Target, an AbiEii/AbiGii toxin family nucleotidyl transferase from Segatella: MLLPDIPSVNIQAYSLETVVAEKFHTMIDRDVLNSRMKDFFDCYQLLTKRDLSDDTLYDAIKATFDNRGLTYNPELQLFTESFATDAARIVRWKAFLKKIQWKEALDFKTVMEVIKERLQPMAERYWGK

Starting nanobody: ELQLVESGGGLVQAGGSLTVSCAASGRTFSIRNLGWSRQAPGKERELVAVIRFYGSTNYADTVKGRFTISRDNAKNTLYLQMNSLKPEDTAMYYCAAGRPGGGGFDYWGQGTQVTVSG

The two are predicted to dock like this:
């Protein structure tokens, strides 16, 4: 079991960047089958509430993808408009926000825009696209 | 896609003041670091002012005390108030924005020209 640690050395314990990288891996690996709304929420919160450098974040993503053996999926839907606007997924998202008693407006499309804008280039860099 | 459009440039006398503005599109303005850069003819682009989404600001030494960067998240607008202008402030001024929560600047506007005479 890996335990979170304060991120001052990239190679030691779980960093915030590694948490983002693991959740991002799960999003890609599960794609349209991913029903874990917490992963989208946690990733959004970390990307927008913390100052995570692009270089350190990419290093964590590369390490995670290498360790997990993630291969390129040319049919990936994660970053498409249809993924972000899928009615069933939006229903799950709203139920998740209600469950955690989240008080601010936060639609799923905004969450996916942030994830796409910040993380899609890193996945593309990883796959050499 | 994020669009950035500067306005408010023009001709101003040395010692004068001018405010330039940058209108941004989209719903994620408030979570982006923003900045102003400038480029004078024959010179490299210079970062002039930065405002982080947390609100902290940083300035180039050449403008510190004279320029003020500010943002209005409700209007998706970034401002640069320029006081005590000097001829060396003459440049094309570019609005810049980063990706949400990210370091560095990835998007730039087309620029607005500021010319300081006298």
């Amino acid at each position: 079991m890996l335990l979170p640690d304060i991120p001052s050395v990239n190679i030691q314990a779980y960093s915030l960047e590694t948490v983002v990288a693991e959740k991002f891996h799960t999003m890609i690996d599960r794609d349209v089958l991913n029903s874990r709304m917490k992963d989208f929420f946690d990733c959004y919160q970390l990307l927008t509430k913390r100052d995570l450098s692009d270089d350190t974040l990419y290093d964590a993503i590369k390490a995670t993808f290498d360790n997990r053996g993630l291969t390129y999926n040319p049919e990936l839907q994660l970053f498409t408009e249809s993924f972000a606007t899928d009615a069933a997924r939006i229903v799950r998202w709203k139920a998740f926000l209600k469950k955690i008693q989240w008080k601010e407006a936060l639609d799923f499309k905004t969450v996916m825009e942030v994830i796409k804008e910040r993380l899609q280039p890193m996945a593309e860099r990883y796959w050499g696209k | 896609e994020l669009q950035l459009v500067e306005s408010g440039g023009g001709l101003v006398q040395a010692g004068g003041s001018l405010t330039v503005s940058c209108a941004a599109s989209g719903r994620t303005f408030s979570i982006r670091n923003l900045g102003w850069s400038r480029q004078a003819p024959g010179k490299e682009r210079e970062l002039v002012a930065v405002i982080r989404f947390y609100g902290s600001t940083n300035y180039a030494d050449t403008v510190k005390g004279r320029f003020t960067i500010s943002r209005d998240n409700a209007k998706n607008t970034l401002y640069l108030q320029m006081n005590s202008l000097k001829p060396e402030d003459t440049a094309m001024y570019y609005c810049a924005a980063g990706r949400p929560g990210g370091g560095g600047f990835d998007y730039w506007g087309q620029g607005t020209q500021v010319t300081v005479s006298g």

The site spans two largely helical stretches of the target, Y44 to D55 and D107 to P121, the first including a loop from R50 to S53. Acidic residues abound, alongside basic R118 and nonpolar V114. At the start, the binder's CDR1 touches both stretches, CDR2 rests against target T48, and CDR3 meets target V114, E117 and R118.

Numbering is sequential along each chain, without an antibody scheme. All structures and binding effects here are computed, not measured, and may be mistaken. Each variant makes substitutions in the incumbent, the best binder design so far, and is compared with it.

## Variant 1

Problem: What follows from I to A at position 31, Y to D at 54, and G to N at both 101 and 103?

Solution: Predicted binding is weaker. In the incumbent, I31 rests against target T48, and the G101 backbone hydrogen-bonds to target R118. The variant cannot be placed reliably. Lost packing or a less pliable loop could be responsible, but the effects cannot be separated.

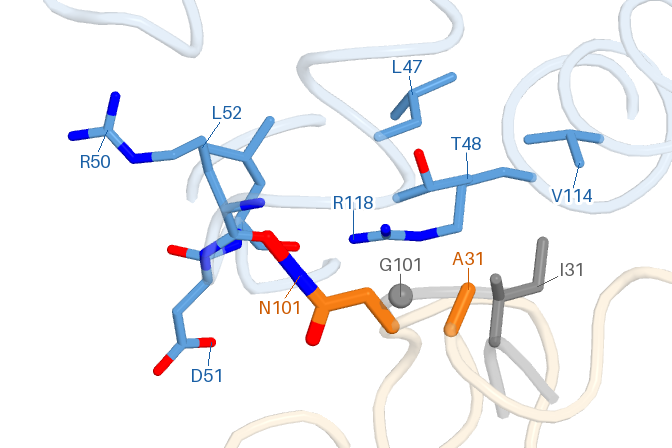
G to N at 101 and I to A at 31 near target T48 and R118, with old side chains gray, new ones orange and target residues blue. Dashes in these pictures mark polar contacts in a single prediction; the text counts only contacts that most of the models share.

## Variant 2

Problem: How does the binder fare with R to E at position 32, P to D at 100, G to S at 102 and G to L at 103?

Solution: Computed binding goes down. Beforehand, binder R32 forms a salt bridge with target E117, while binder P100 lies against target V114 and E117. The new contacts are uncertain, but E117 plausibly repels both incoming acids.

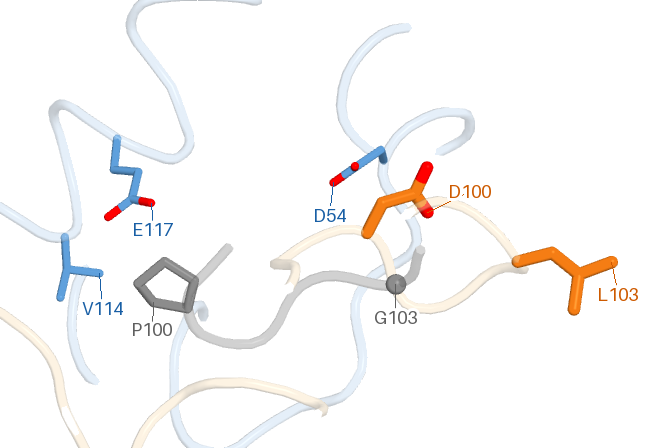
P to D at 100 and G to L at 103, overlaid on the incumbent's pose, with target D54, V114 and E117.

## Variant 3

Problem: What is the effect of N to T at position 33, R to L at 99, P to Y at 100 and G to D at 101?

Solution: This is a poorer predicted binder, with no dependable placement. Binder R99, P100 and G101 form a continuous strip against target V114, E117 and R118, and replacing all three probably disturbs that fit.

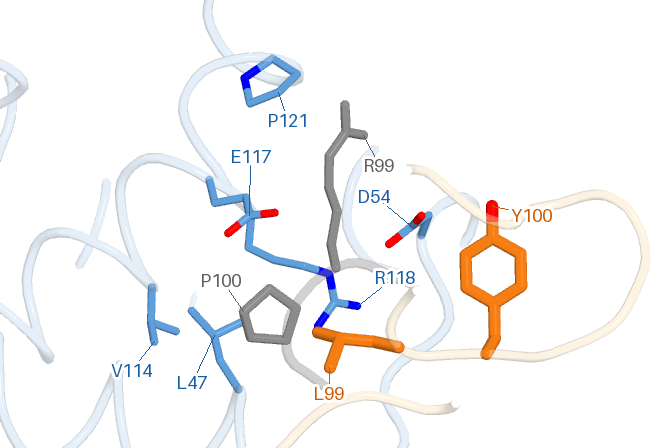
P to Y at 100 and R to L at 99, overlaid on the incumbent's pose, with target V114, E117 and R118.

## Variant 4

Problem: What happens with R to Y at position 27, I to T at 31 and G to N at 103?

Solution: Predicted binding is reduced. Binder R27 sits near the like-charged target K109, but also touches target T110 and pairs with E113. Tyrosine would remove the repulsion and the salt bridge together. With several substitutions and an unsettled pose, that trade is only one possible cause.

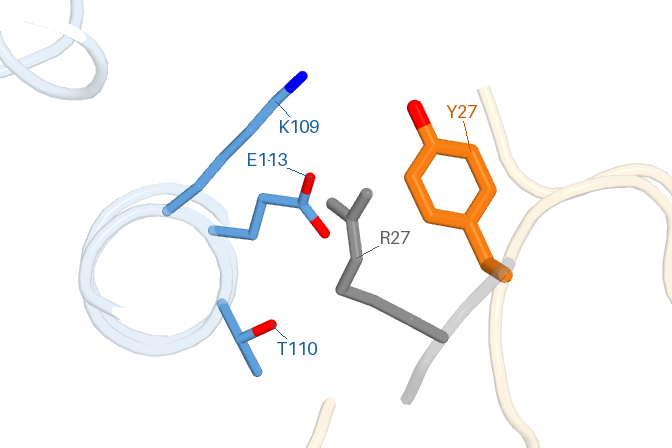
R to Y at 27, overlaid on the incumbent's pose, with target K109, T110 and E113.

## Variant 5

Problem: What does R to L at position 99 do alone?

Solution: The substitution is predicted to be harmful. Binder R99 lies against target E117, whereas leucine yields no trustworthy arrangement. A long, positive side chain probably suits this acidic neighbour better than a branched hydrocarbon, even without a salt bridge.

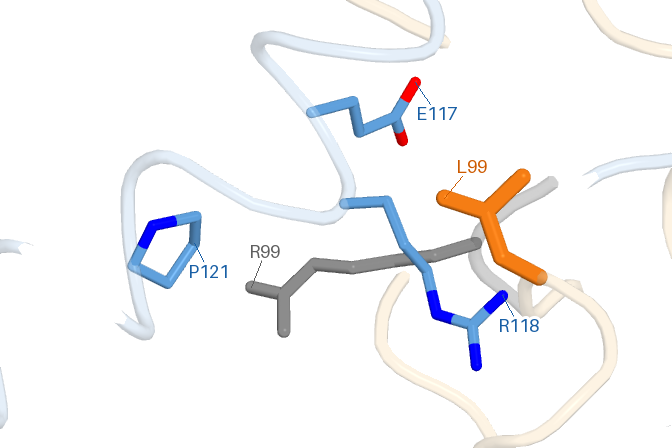
R to L at 99, overlaid on the incumbent's pose, with target E117, R118 and P121.

## Variant 6

Problem: What comes of Y to F at position 54, P to A at 100 and G to P at 102?

Solution: Computed binding falls, and the pose becomes uncertain. Binder Y54 and G102 only graze the target, while P100 is seated on target V114 and E117. Alanine offers less surface, and moving the rigid proline along the loop may alter its shape.

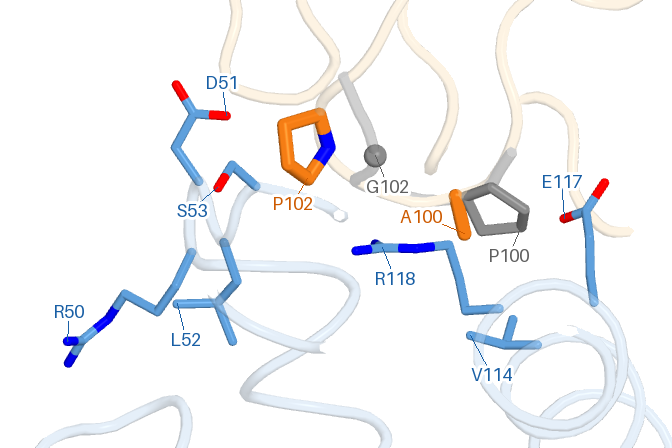
P to A at 100 and G to P at 102, with target L52, V114, E117 and R118.

## Variant 7

Problem: How do R to S at position 32, Y to V at 54, R to I at 99 and P to Y at 100 compare with the incumbent?

Solution: They make a poorer predicted binder, so the starting design remains the incumbent. Both replaced arginines contact target E117. No clear pose emerges, but losing two positive partners for that acid is a reasonable explanation.

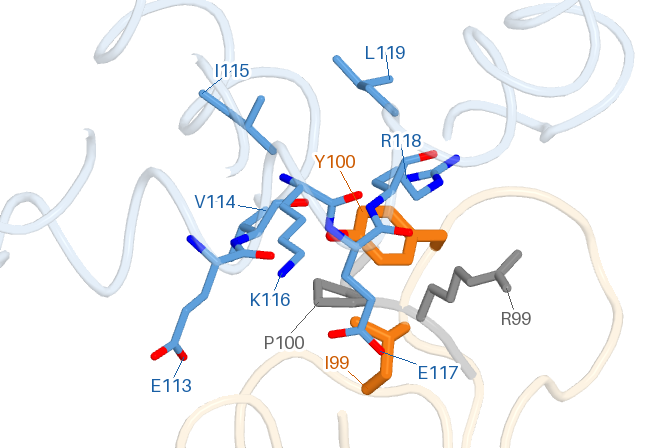
P to Y at 100 and R to I at 99, overlaid on the incumbent's pose, with target V114, E117 and R118.

## Variant 8

Problem: What does Y to L at position 54 do alone?

Solution: Predicted binding is stronger, and L54 is carried forward. The binder's tyrosine only brushes target D51, and leucine brushes target K49, R50 and D51. Such light contacts do not explain the gain.

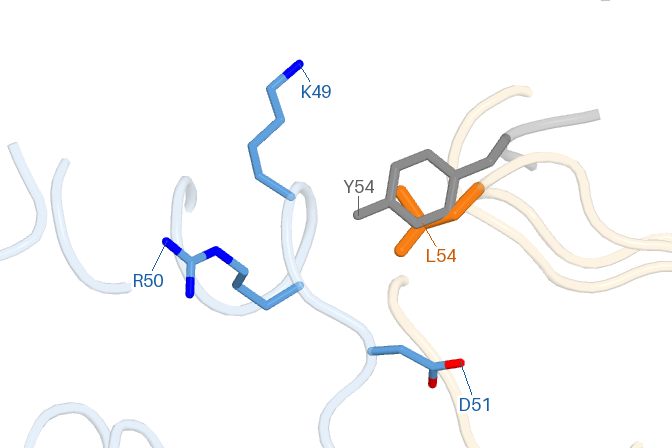
Y to L at 54, with target K49, R50 and D51.

## Variant 9

Problem: What follows from R to K at position 52, F to K at 53 and P to W at 100?

Solution: Computed binding goes down sharply. In the incumbent, R52 forms a salt bridge with target D51, and F53 leans on target T48 and D51. Lysine keeps arginine's charge but not its hydrogen-bonding geometry, and it lacks phenylalanine's flat face. Tryptophan may also crowd target V114, though no reliable pose confirms this.

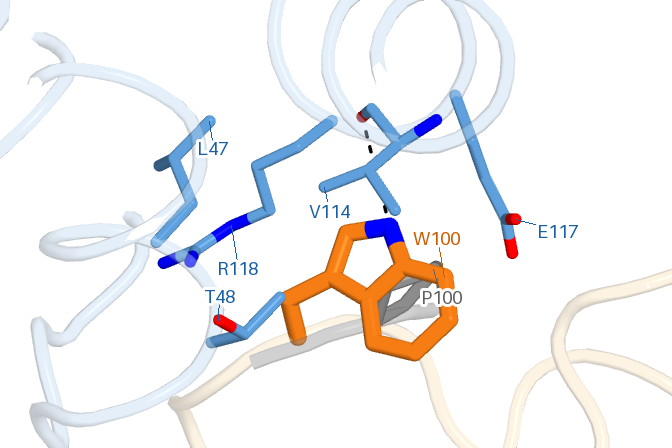
P to W at 100, with target V114, E117 and R118.

## Variant 10

Problem: What happens with P to Y at position 100, G to K at 101 and G to Y at 103?

Solution: Predicted binding is much weaker, and the new contacts are unresolved. The backbones of binder P100 and G101 both hydrogen-bond to target R118 in the incumbent. Bulky replacements may prevent that close approach, and R118 could repel the lysine.

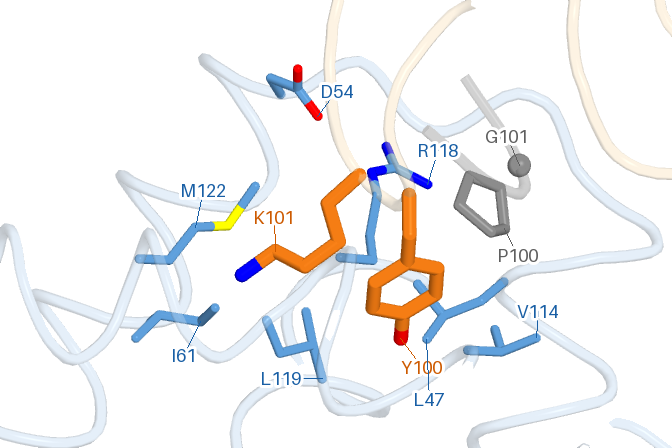
P to Y at 100 and G to K at 101, overlaid on the incumbent's pose, with target D54, V114 and R118.

## Variant 11

Problem: What is the effect of T to S at position 28, R to Q at 52, R to L at 99 and G to A at 104?

Solution: The result is a far poorer predicted binder, without a settled pose. Neutral glutamine cannot keep binder R52's salt bridge to target D51. This may compound the loss of binder R99 against target E117, a substitution already unfavorable alone in the starting design.

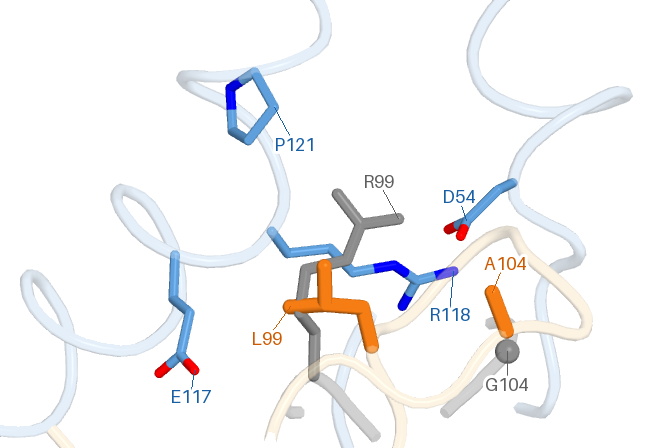
R to L at 99 and G to A at 104, overlaid on the incumbent's pose, with target D54 and E117.

## Variant 12

Problem: What comes of R to L at position 99, P to Y at 100, and G to D at both 101 and 103?

Solution: Predicted binding is greatly reduced. The binder strip facing target V114, E117 and R118 is again replaced, and no credible placement results. Added negative charge near an acidic surface may worsen a poor fit.

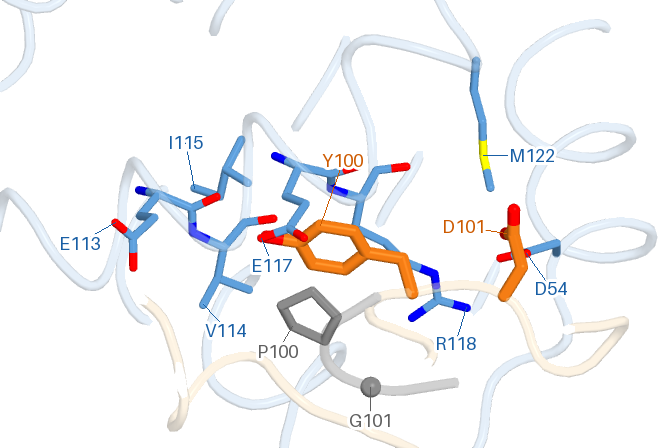
P to Y at 100 and G to D at 101, overlaid on the incumbent's pose, with target D54, E117 and R118.

## Variant 13

Problem: How does the binder fare with F to Y at position 53, G to R at 103 and Y to R at 107?

Solution: Computed binding goes up, and this variant becomes the incumbent. Where binder F53 only packs, Y53 hydrogen-bonds to the backbone of target T48. Binder R103 replaces a glycine that hardly reaches the target, touching target S53 and engaging D51 through a salt bridge and a backbone hydrogen bond. Binder R107 turns a hydrogen bond with target E117 into a salt bridge.

Elsewhere, CDR1 gains contacts with target K109 and E113, while binder I31 and R99 lose their packing. The added polar contacts probably outweigh these losses, although no single substitution can take the credit.

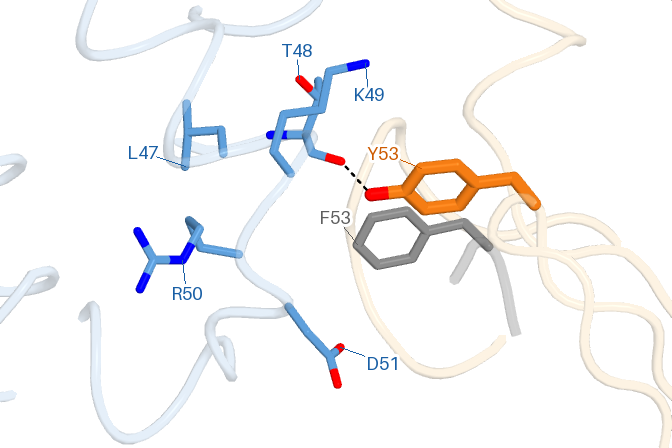
F to Y at 53, with target T48, R50 and D51.

## Variant 14

Problem: What happens with G to S at position 102, R to D at 103, G to K at 104 and R to Y at 107?

Solution: Predicted binding is improved, and all four substitutions are kept. Where the glycines offer little contact, binder S102 hydrogen-bonds to target D54 and touches R118, and binder K104 lies along target D54 and forms a salt bridge with D55. Binder D103 gives up target D51 but still touches S53 and hydrogen-bonds to the D54 backbone, despite their like charges. Binder Y107 regains its hydrogen bond to target E117 and packs against it.

Binder I31 and R99 recover their packing, and R27 gains a hydrogen bond to target T110, while some CDR1 contacts with target K109 and E113 disappear. The fuller engagement of target D54 and D55 may repay the lost salt bridges.

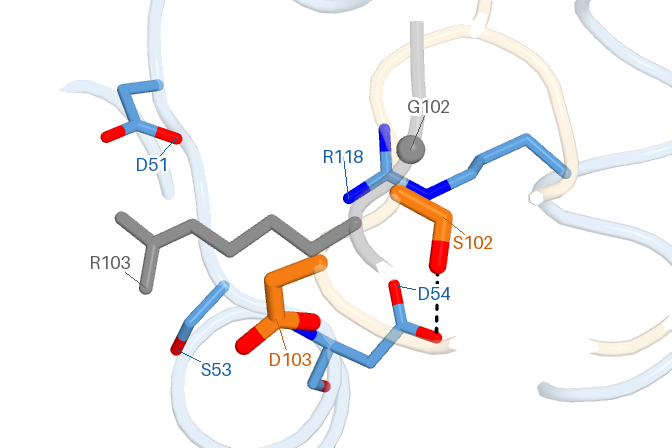
R to D at 103 and G to S at 102, with target D51, S53, D54 and R118.

## Variant 15

Problem: What follows from R to N at position 32, D to Y at 103, K to L at 104 and Y to R at 107?

Solution: Predicted binding is far weaker, and the pose is in doubt. Asparagine and leucine cannot keep the salt bridges from binder R32 to target E117 and from binder K104 to target D55. Binder Y103 may also fit poorly beside target S53. Since R107 appears in an improved variant, the other substitutions seem likelier causes.

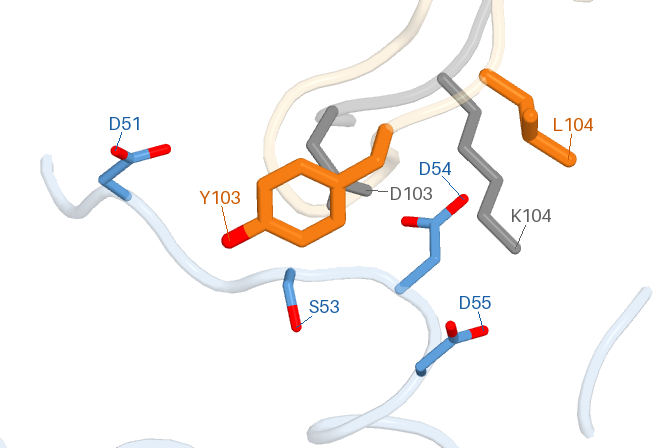
D to Y at 103 and K to L at 104, overlaid on the incumbent's pose, with target S53, D54 and D55.

## What the predictions favor

Variant 14 is the best overall, a far better predicted binder than the start. It differs by Y53, L54, S102, D103 and K104, and its interface is modelled with confidence.

Final nanobody: ELQLVESGGGLVQAGGSLTVSCAASGRTFSIRNLGWSRQAPGKERELVAVIRYLGSTNYADTVKGRFTISRDNAKNTLYLQMNSLKPEDTAMYYCAAGRPGSDKFDYWGQGTQVTVSG

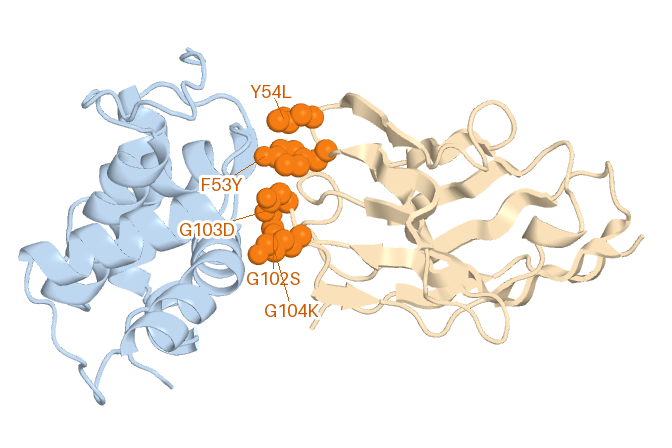
The final complex, with the target pale blue, the binder pale orange and side chains that differ from the start as orange spheres.

The predictions favor positive side chains facing the target's acids: binder R27 at target D107 and E113, R32 at E117, R52 at D51, and K104 at D55. They also favor arginine at binder position 99, followed by compact P100 and G101, whose backbones engage target R118. Tyrosines at binder positions 53 and 107 combine packing with hydrogen bonds, and leucine is preferred to tyrosine at 54. Short polar residues at 102 and 103 suit target D54 in combination with K104, so net charge alone is an incomplete guide.

The predictions argue against leucine at 99 and, less directly, against replacing P100 or G101 or removing the charged partners at 27, 32, 52 and 104. Only the leucine substitutions at 54 and 99 are tested alone, so the other preferences are inferred from contacts and grouped substitutions.